The target is catechol O-methyltransferase from Phytophthora.

Target sequence: MSSFSILESVTSRVTKVIAPMLSGKLQRNSAACLEFVKQNATRNDPASVIATIDSFAASNTMMNVGAGKGAIVDAEIRQKTPHVMAEIGAYTGYSTVRFASAQRDAAKTADIKSHYYSFEYSPEFAARVREMVSFAGLDDQVTVIEGAFSEQLHLLQDKTVDVRALD

Starting minibinder: MKKKRLIVLNFILDNPEDLDFDLEFDEDGVADLPLPGSDVSQINVQNGDEDATEEEREARKEFAKKELKAAIEFAKKEGLSKIRVIKNN

Co-folded model of the target and the binder:
Amino acid sequence: MSSFSILESVTSRVTKVIAPMLSGKLQRNSAACLEFVKQNATRNDPASVIATIDSFAASNTMMNVGAGKGAIVDAEIRQKTPHVMAEIGAYTGYSTVRFASAQRDAAKTADIKSHYYSFEYSPEFAARVREMVSFAGLDDQVTVIEGAFSEQLHLLQDKTVDVRALD
Amino acid sequence: MKKKRLIVLNFILDNPEDLDFDLEFDEDGVADLPLPGSDVSQINVQNGDEDATEEEREARKEFAKKELKAAIEFAKKEGLSKIRVIKNN
């Protein structure tokens, strides 16, 4: 084993303290969920996508926020009309689609620009979230950032430029 | 004009008390962590991964603590008023 491999092992131990993983069952169910959406939901229709995911979750263990908790966040989005949202942990993309759609709708009603940033550490989940977002027709609203929020939050600190065009 | 921000955190944890906060959840599974300011941040805590190894559970705890700490510091800098934690009932 090379000395580089030994260094990676030590670094992996420290990095794994901050790199969460899902069990194999939850990973398989996440992949199956994306395929179920592609087969059963209406493309470019976020409401159809979230209803379809809710239907899949009724028979398959998922780590989604769910309709109840989702409605609580939806109400906060409507009340606040946020210009910028950040999501930490996207998993299947359920909350990403639900909240980004709600944000876009609230922003349109309020005649403001808005954007949604979803931070997902796992490359596999990030790839699936991007597919889910694209299927839902939200590519212009959502940016999926592969990585930890703690390491990438600087991407949000310079997002004041959009407001200047409205004044 | 100050931009309005909302942060949502979705953590997979067996026990939301592992976040090192004194949380008092209401009957809907909601706990609020007040911060100075007028904005709202929200934490959604999910459990139910019974097949997770102990190593996976510990890694998730440490990741959630680090990410939450960064989110709180960002929220304080941006003037967010509270962080809301939601767990499964």
């Amino acid at each position: 084993m090379s000395s580089f491999s030994i260094l990676e092992s030590v670094t992996s131990r420290v990095t794994k303290v901050i790199a969460p993983m899902l069990s194999g069952k939850l990973q398989r169910n996440s992949a199956a969920c994306l395929e179920f959406v592609k087969q059963n939901a209406t493309r470019n229709d976020p409401a159809s996508v979230i209803a379809t995911i809710d239907s899949f979750a009724a028979s398959n263990t998922m780590m989604n926020v769910g309709a109840g908790k989702g409605a609580i966040v939806d109400a906060e989005i409507r009340q606040k009309t946020p210009h910028v949202m950040a999501e930490i942990g996207a998993y299947t993309g359920y909350s990403t689609v639900r909240f980004a759609s709600a944000q876009r709708d609230a922003a349109k009603t309020a005649d403001i620009k808005s954007h949604y940033y979803s931070f997902e550490y796992s490359p596999e989940f990030a790839a699936r979230v991007r597919e889910m977002v694209s299927f839902a027709g939200l590519d212009d609203q959502v940016t999926v950032i592969e990585g930890a929020f703690s390491e990438q939050l600087h991407l949000l600190q310079d997002k004041t430029v959009d407001v200047r065009a409205l004044d | 004009m100050k931009k309005k921000r909302l942060i949502v955190l979705n953590f997979i944890l067996d026990n939301p008390e592992d976040l090192d906060f004194d949380l008092e959840f209401d009957e809907d599974g909601v706990a609020d962590l007040p911060l100075p300011g007028s904005d709202v941040s929200q934490i959604n805590v999910q459990n139910g991964d019974e097949d997770a190894t102990e190593e996976e559970r510990e890694a998730r705890k440490e990741f959630a603590k680090k990410e939450l700490k960064a989110a709180i510091e960002f929220a304080k800098k941006e003037g967010l008023s509270k962080i809301r934690v939601i767990k499964n009932n």

All structures and outcomes here are computed, not measured, with each effect inferred by comparing predicted interfaces.

## Mutant 1

Does L9F/V45Q/K66W show enhanced affinity over the starting design?

No, predicted affinity is diminished. In the binder's helix, K66 forms a salt bridge with target E151, which neutral tryptophan cannot replace. On the binder's third strand, Q45 loses a backbone hydrogen bond to target K69, while on the first, F9 meets target I88 as leucine did. Either polar loss could contribute.

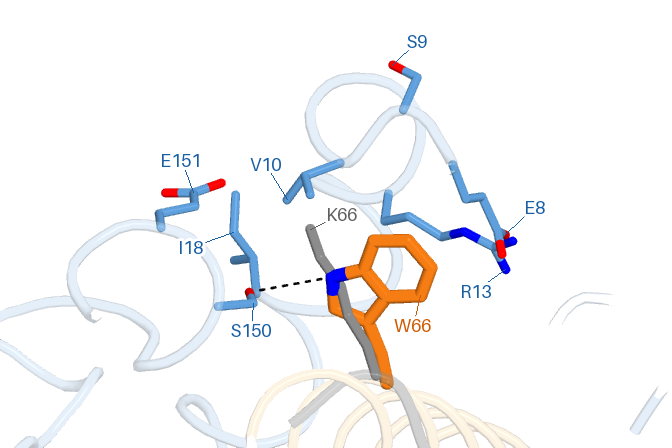
K66W near target S150 and E151, with the old side chain gray, the new one orange and target residues blue. Only one of the repeated predictions is pictured each time, with dashes for its possible hydrogen bonds; the text follows the consensus of the predictions, so the two can differ.

## Mutant 2

Tighter or looser binding after K3I/V45E/I86Q?

Much looser, by prediction. Originally, binder loop residue K3 touches target H83 and hydrogen-bonds to the target's K159 backbone, binder V45 bonds through its backbone to target K69, and binder I86 rests against target K69 and I72. The mutant cannot be placed reliably on the target, so there are no new contacts to interpret.

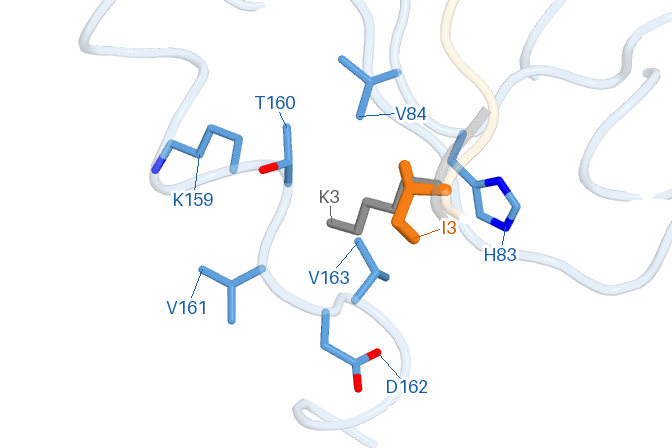
K3I near target H83 and K159.

## Mutant 3

What does K2P/R5I/N44I do to affinity for the target?

It raises predicted affinity, and this mutant becomes the incumbent. On the binder's third strand, N44 touched only target V65, whereas I44 also reaches V73 and F99, a nonpolar patch suited to isoleucine. On the first strand, I5 replaces arginine's glancing contacts with packing against target T160 and a backbone hydrogen bond to target K80. Binder P2 makes no lasting contact. The credit cannot be divided among the three.

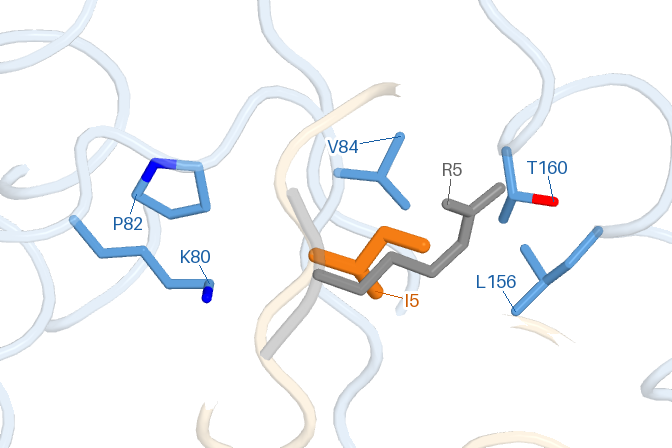
R5I near target K80, V84 and T160.

## Mutant 4

Can you tell me what M1I/L6F/F74A does to affinity?

It lowers predicted affinity. Binder helix residue F74 lies against target F149 and L156, but alanine reaches only F149. On the binder's first strand, F6 preserves the backbone pairing with target V84 and A86, while terminal position 1 contributes little before or after. Lost hydrophobic coverage is a plausible cause, though it is not isolated.

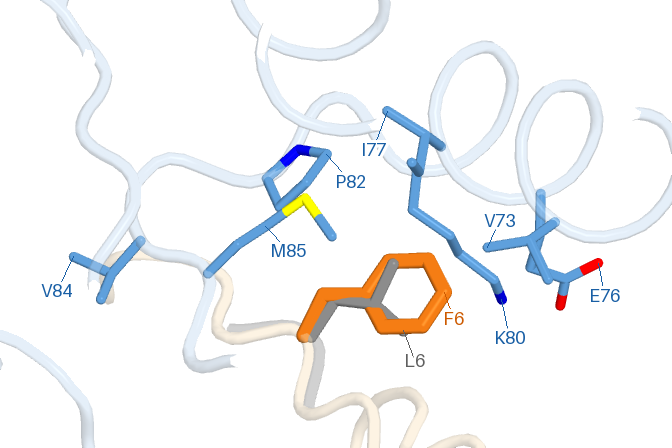
L6F among target V73, I77, P82 and M85.

## Mutant 5

What is the call on V8N/A71W: keep, cut or indifferent?

Cut; modelled binding worsens. Binder N8 retains the strand's backbone bonds to target A86 and I88 but loses valine's contact with target F99. In the binder's helix, W71 touches target F149 just as alanine did. A polar amide in a nonpolar site probably hurts, although tryptophan's bulk may too.

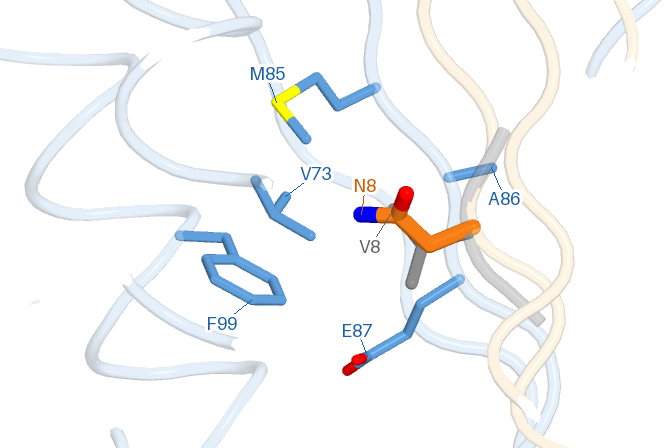
V8N near target A86 and F99.

## Mutant 6

Suppose someone swapped in D32R. Would that be an upgrade for binding?

No, the prediction is more of a wash, and the incumbent stays. Neither aspartate nor arginine at this position on the binder's second strand engages the target steadily, so the reversed charge appears to have no partner in this design.

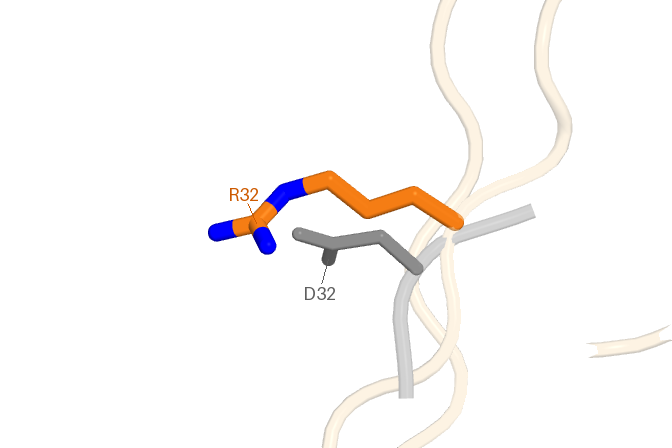
D32R, with no target residue close enough to be drawn.

## Mutant 7

Does I44N/E56Q show enhanced affinity over the incumbent?

No, computed affinity is comparable, and neither mutation is kept. Restoring binder N44 gives up target V73 and F99, while Q56 in the binder's helix gains contact with target M21 and a hydrogen bond to the target's L22 backbone. The effects may cancel, or both may be small.

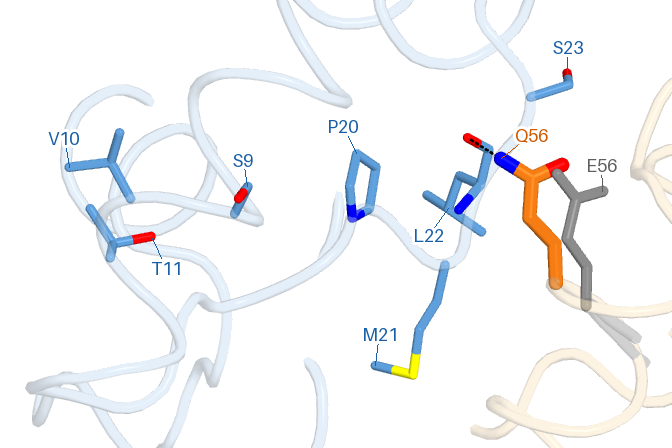
E56Q beside target M21 and L22.

## Mutant 8

Tighter or looser binding after D39V/F74Y?

Neither, really, in the prediction, so the incumbent stands. Valine removes the salt bridge from binder loop residue D39 to target K80. Binder Y74 still covers target F149 and L156, suggesting that the site tolerates another aromatic ring.

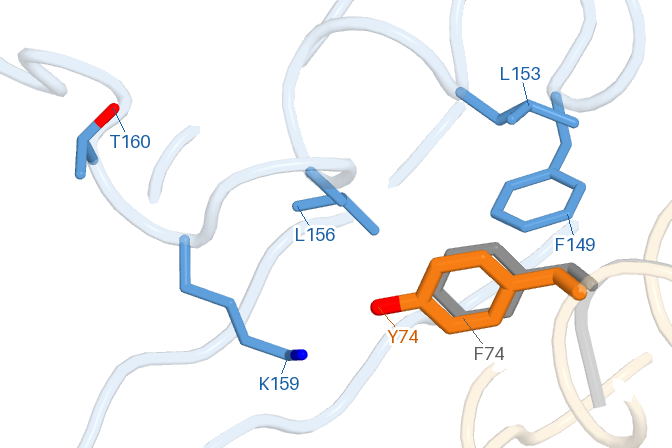
F74Y near target F149 and L156.

## Mutant 9

What does D32R/P34D do to affinity for the target?

It raises predicted affinity, and both mutations join the incumbent. Binder R32 now forms a salt bridge with E76 on a target helix, and binder S41 and I43 gain contacts with target K80 and E76, respectively. Binder loop position 34 has no steady contact before or after. Since D32R alone made no difference, replacing proline may let the neighbouring strand settle where arginine can reach its partner.

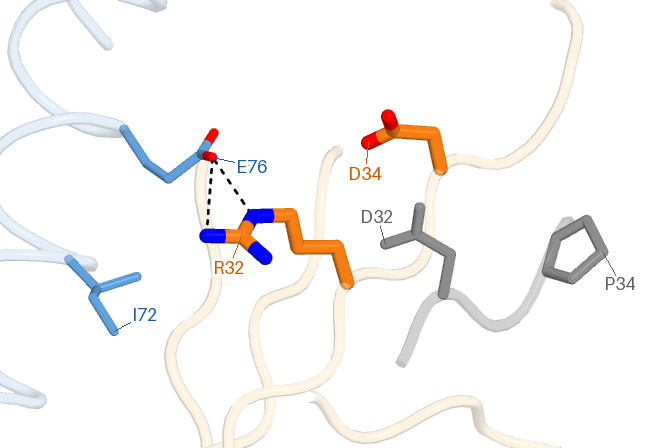
D32R/P34D near target I72 and E76.

## Mutant 10

Can you tell me what N10M does to affinity?

It lowers computed affinity. On the binder's first strand, the N10 side chain hydrogen-bonds to target S95 and the backbone of target G89. Methionine keeps the main-chain bonds and lies against target V65, E87 and S95, but lacks those side-chain bonds. This single mutation suggests that extra packing does not repay the loss of a well-placed amide.

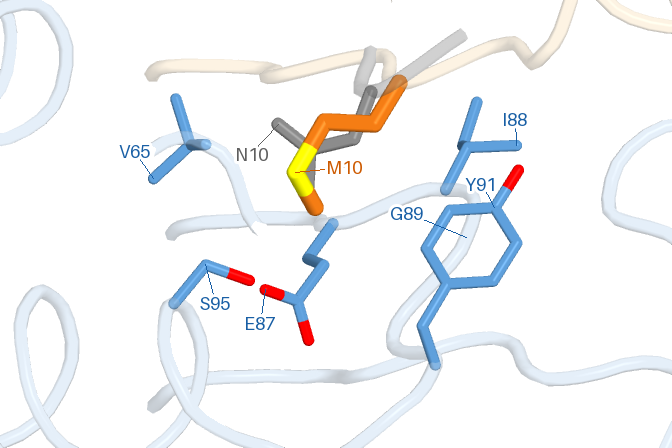
N10M among target E87, G89 and S95.

## Mutant 11

Keep, cut or indifferent on R32L/E56Q?

Cut; predicted binding worsens. Binder L32 loses the salt bridge to target E76 and finds no replacement. Binder Q56 again engages target M21 and L22. Because E56Q also appeared in a neutral mutant, the missing arginine is the likelier cause.

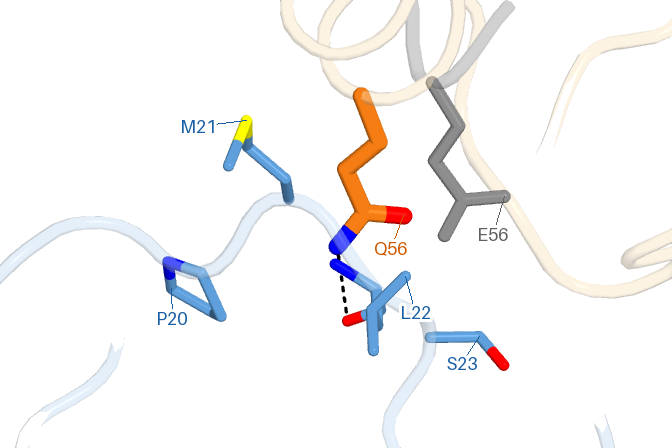
E56Q beside target P20, M21, L22 and S23.

## Mutant 12

Suppose E55L/A59E were swapped in. Would that be an upgrade?

No, a predicted downgrade. Both positions lie in the binder's helix. E55 rested against P20 in a target loop, and leucine loses that contact; binder position 59 only grazes the target as either alanine or glutamate. These small differences do not clearly explain the result.

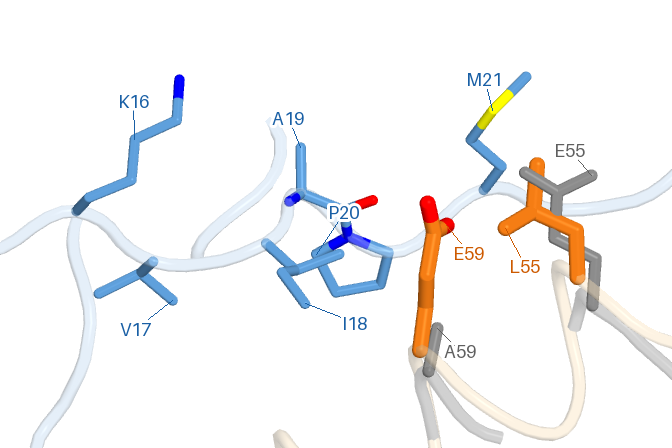
E55L/A59E near target I18, A19, P20 and M21.

## Mutant 13

Does Q46L show enhanced affinity over the incumbent?

Yes, predicted affinity is enhanced, and L46 is carried forward. This residue on the binder's third strand bonds to target K69 through its backbone, as glutamine did. Elsewhere, binder D34 gains a salt bridge with target K80 and binder F74 reaches target Q157, while binder K4 loses some hydrogen bonds. Leucine's own contacts do not explain the gain, which may be indirect.

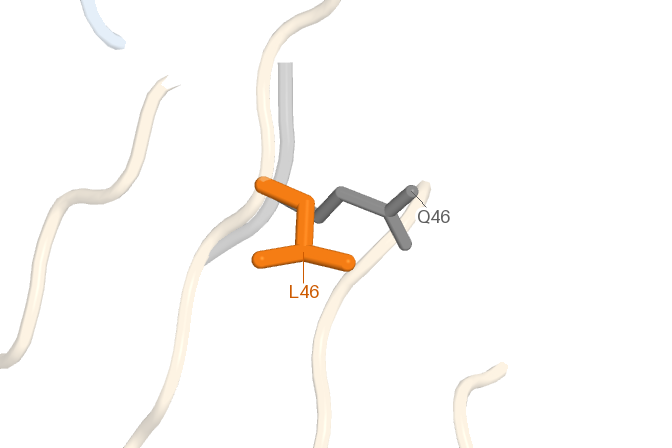
Q46L, with no target residue near enough to appear.

## Mutant 14

Tighter or looser binding after G48I/E67Q?

Neither, as modelled, and the incumbent is unchanged. Binder loop position 48 only brushes target M63 either way. In the binder's helix, Q67 loses packing against target A148 and F149 but retains glutamate's hydrogen bonds to target S150 and the F149 and S150 backbone. Those bonds may matter more than the charge.

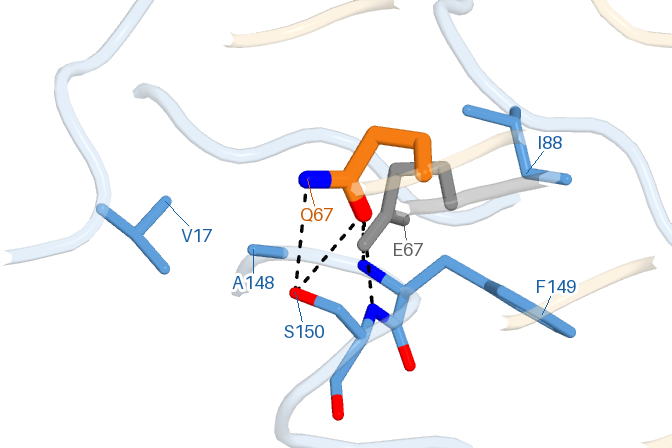
E67Q near target I88, F149 and S150.

## Mutant 15

What does P2Q/V30W/I43Y do to affinity for the target?

It sharply reduces predicted affinity. Binder strand residues V30 and I43 sit against a target helix, the first at K69 and I72, the second at V73 and E76. W30 retains only target I72, and Y43 has no steady partner. Binder Q2 merely skims target H83. The large rings may fit poorly between sheet and helix, though neither is tested alone.

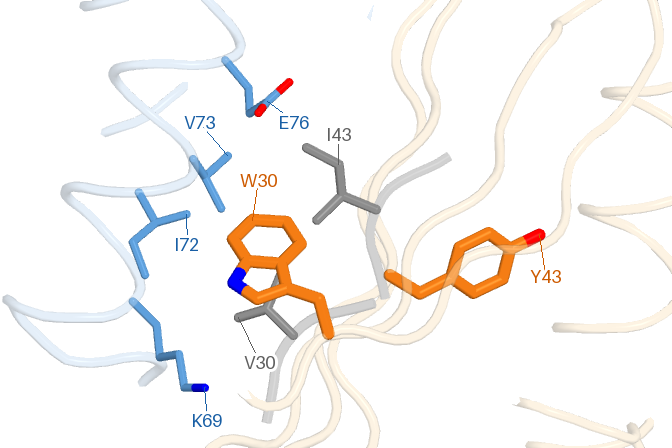
V30W/I43Y beside target K69, I72, V73 and E76.

## Mutant 16

Can you tell me what N10V/E67R does to affinity?

It greatly lowers predicted affinity. The binder shifts on the target, and its V10 keeps the backbone pairing with target I88 but loses asparagine's bonds to target E87, G89, Y91 and S95. Binder R67 loses the bonds to target F149 and S150, plausibly because arginine donates hydrogen bonds where glutamate accepted them. Disrupting both polar sites may explain the size of the drop.

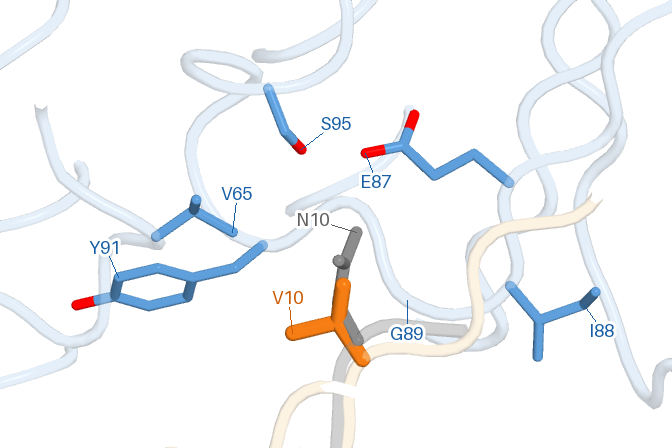
N10V among target E87, I88, G89 and S95.

## Mutant 17

What is the call on E67R/F74I/K82S: keep, cut or indifferent?

Cut; binding is predicted to worsen. All three lie in the binder's helix, and the binder again changes position. Its R67 leaves the target's F149 and S150, I74 loses phenylalanine's contacts with target F149, L156, Q157 and T160, and S82 gives up a faint touch on target D162. Both mutants containing E67R shift and fare worse, which implicates arginine without isolating it.

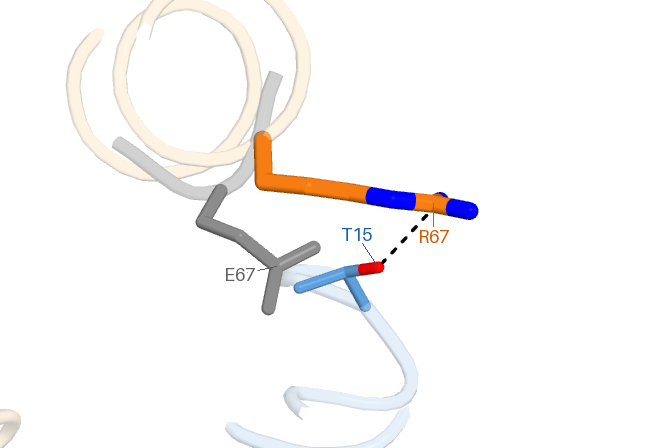
E67R near target T15, with the old binder laid onto the new pose.

## Mutant 18

Suppose someone swapped in R32E. Would that be an upgrade for binding?

No, a computed downgrade. Binder R32 both leans on target E76 and pairs with its charge, whereas glutamate makes no steady contact and may be repelled. Nearby, binder D28 loses target I72 and binder V30 loses target K69. This supports a role for the salt bridge once the binder is arranged to form it.

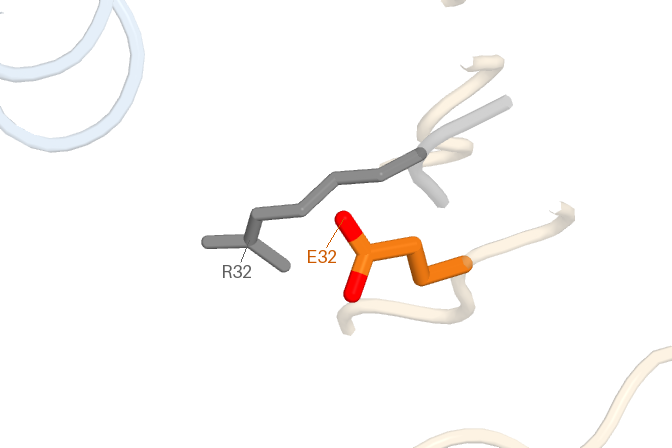
R32E, with the old binder laid onto the new pose and no target residue close enough to be drawn.

## What the target wants

The best design is mutant 13, which carries K2P/R5I/D32R/P34D/N44I/Q46L and is predicted to bind far better than the start.

Its sequence: MPKKILIVLNFILDNPEDLDFDLEFDEDGVARLDLPGSDVSQIIVLNGDEDATEEEREARKEFAKKELKAAIEFAKKEGLSKIRVIKNN

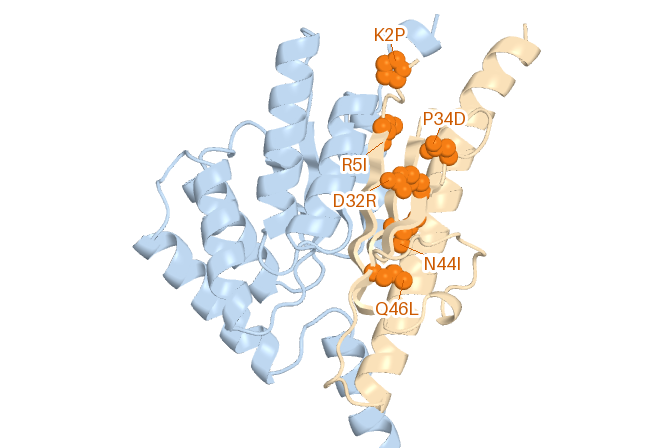
The whole final complex, with the target pale blue, the binder pale orange and side chains that differ from the start as orange spheres.

The predictions favor a binder whose first strand pairs, backbone to backbone, with target V84, A86 and I88. Along it, they favor nonpolar side chains at positions 5 to 9, including V8 against target F99, followed by asparagine at 10 to hydrogen-bond with target E87, G89 and S95.

On the binder's helix, they favor a hydrogen-bond acceptor at 67, glutamate or apparently glutamine, facing target F149 and S150, and an aromatic ring at 74 over target F149 and L156. Opposite the target's K69 to K80 stretch, they favor modest aliphatic residues at binder positions 30 and 43, with R32 and D34 together complementing target E76 and K80. Leucine at binder position 46 also helps, for reasons the contacts leave unclear.

The clearest things to avoid, each predicted to weaken binding alone, are methionine at binder position 10 and glutamate at 32. Combined mutants also argue, less directly, against valine at 10, leucine at 32, arginine at 67, asparagine at 8, bulky rings at 30 and 43, and removing the ring at 74.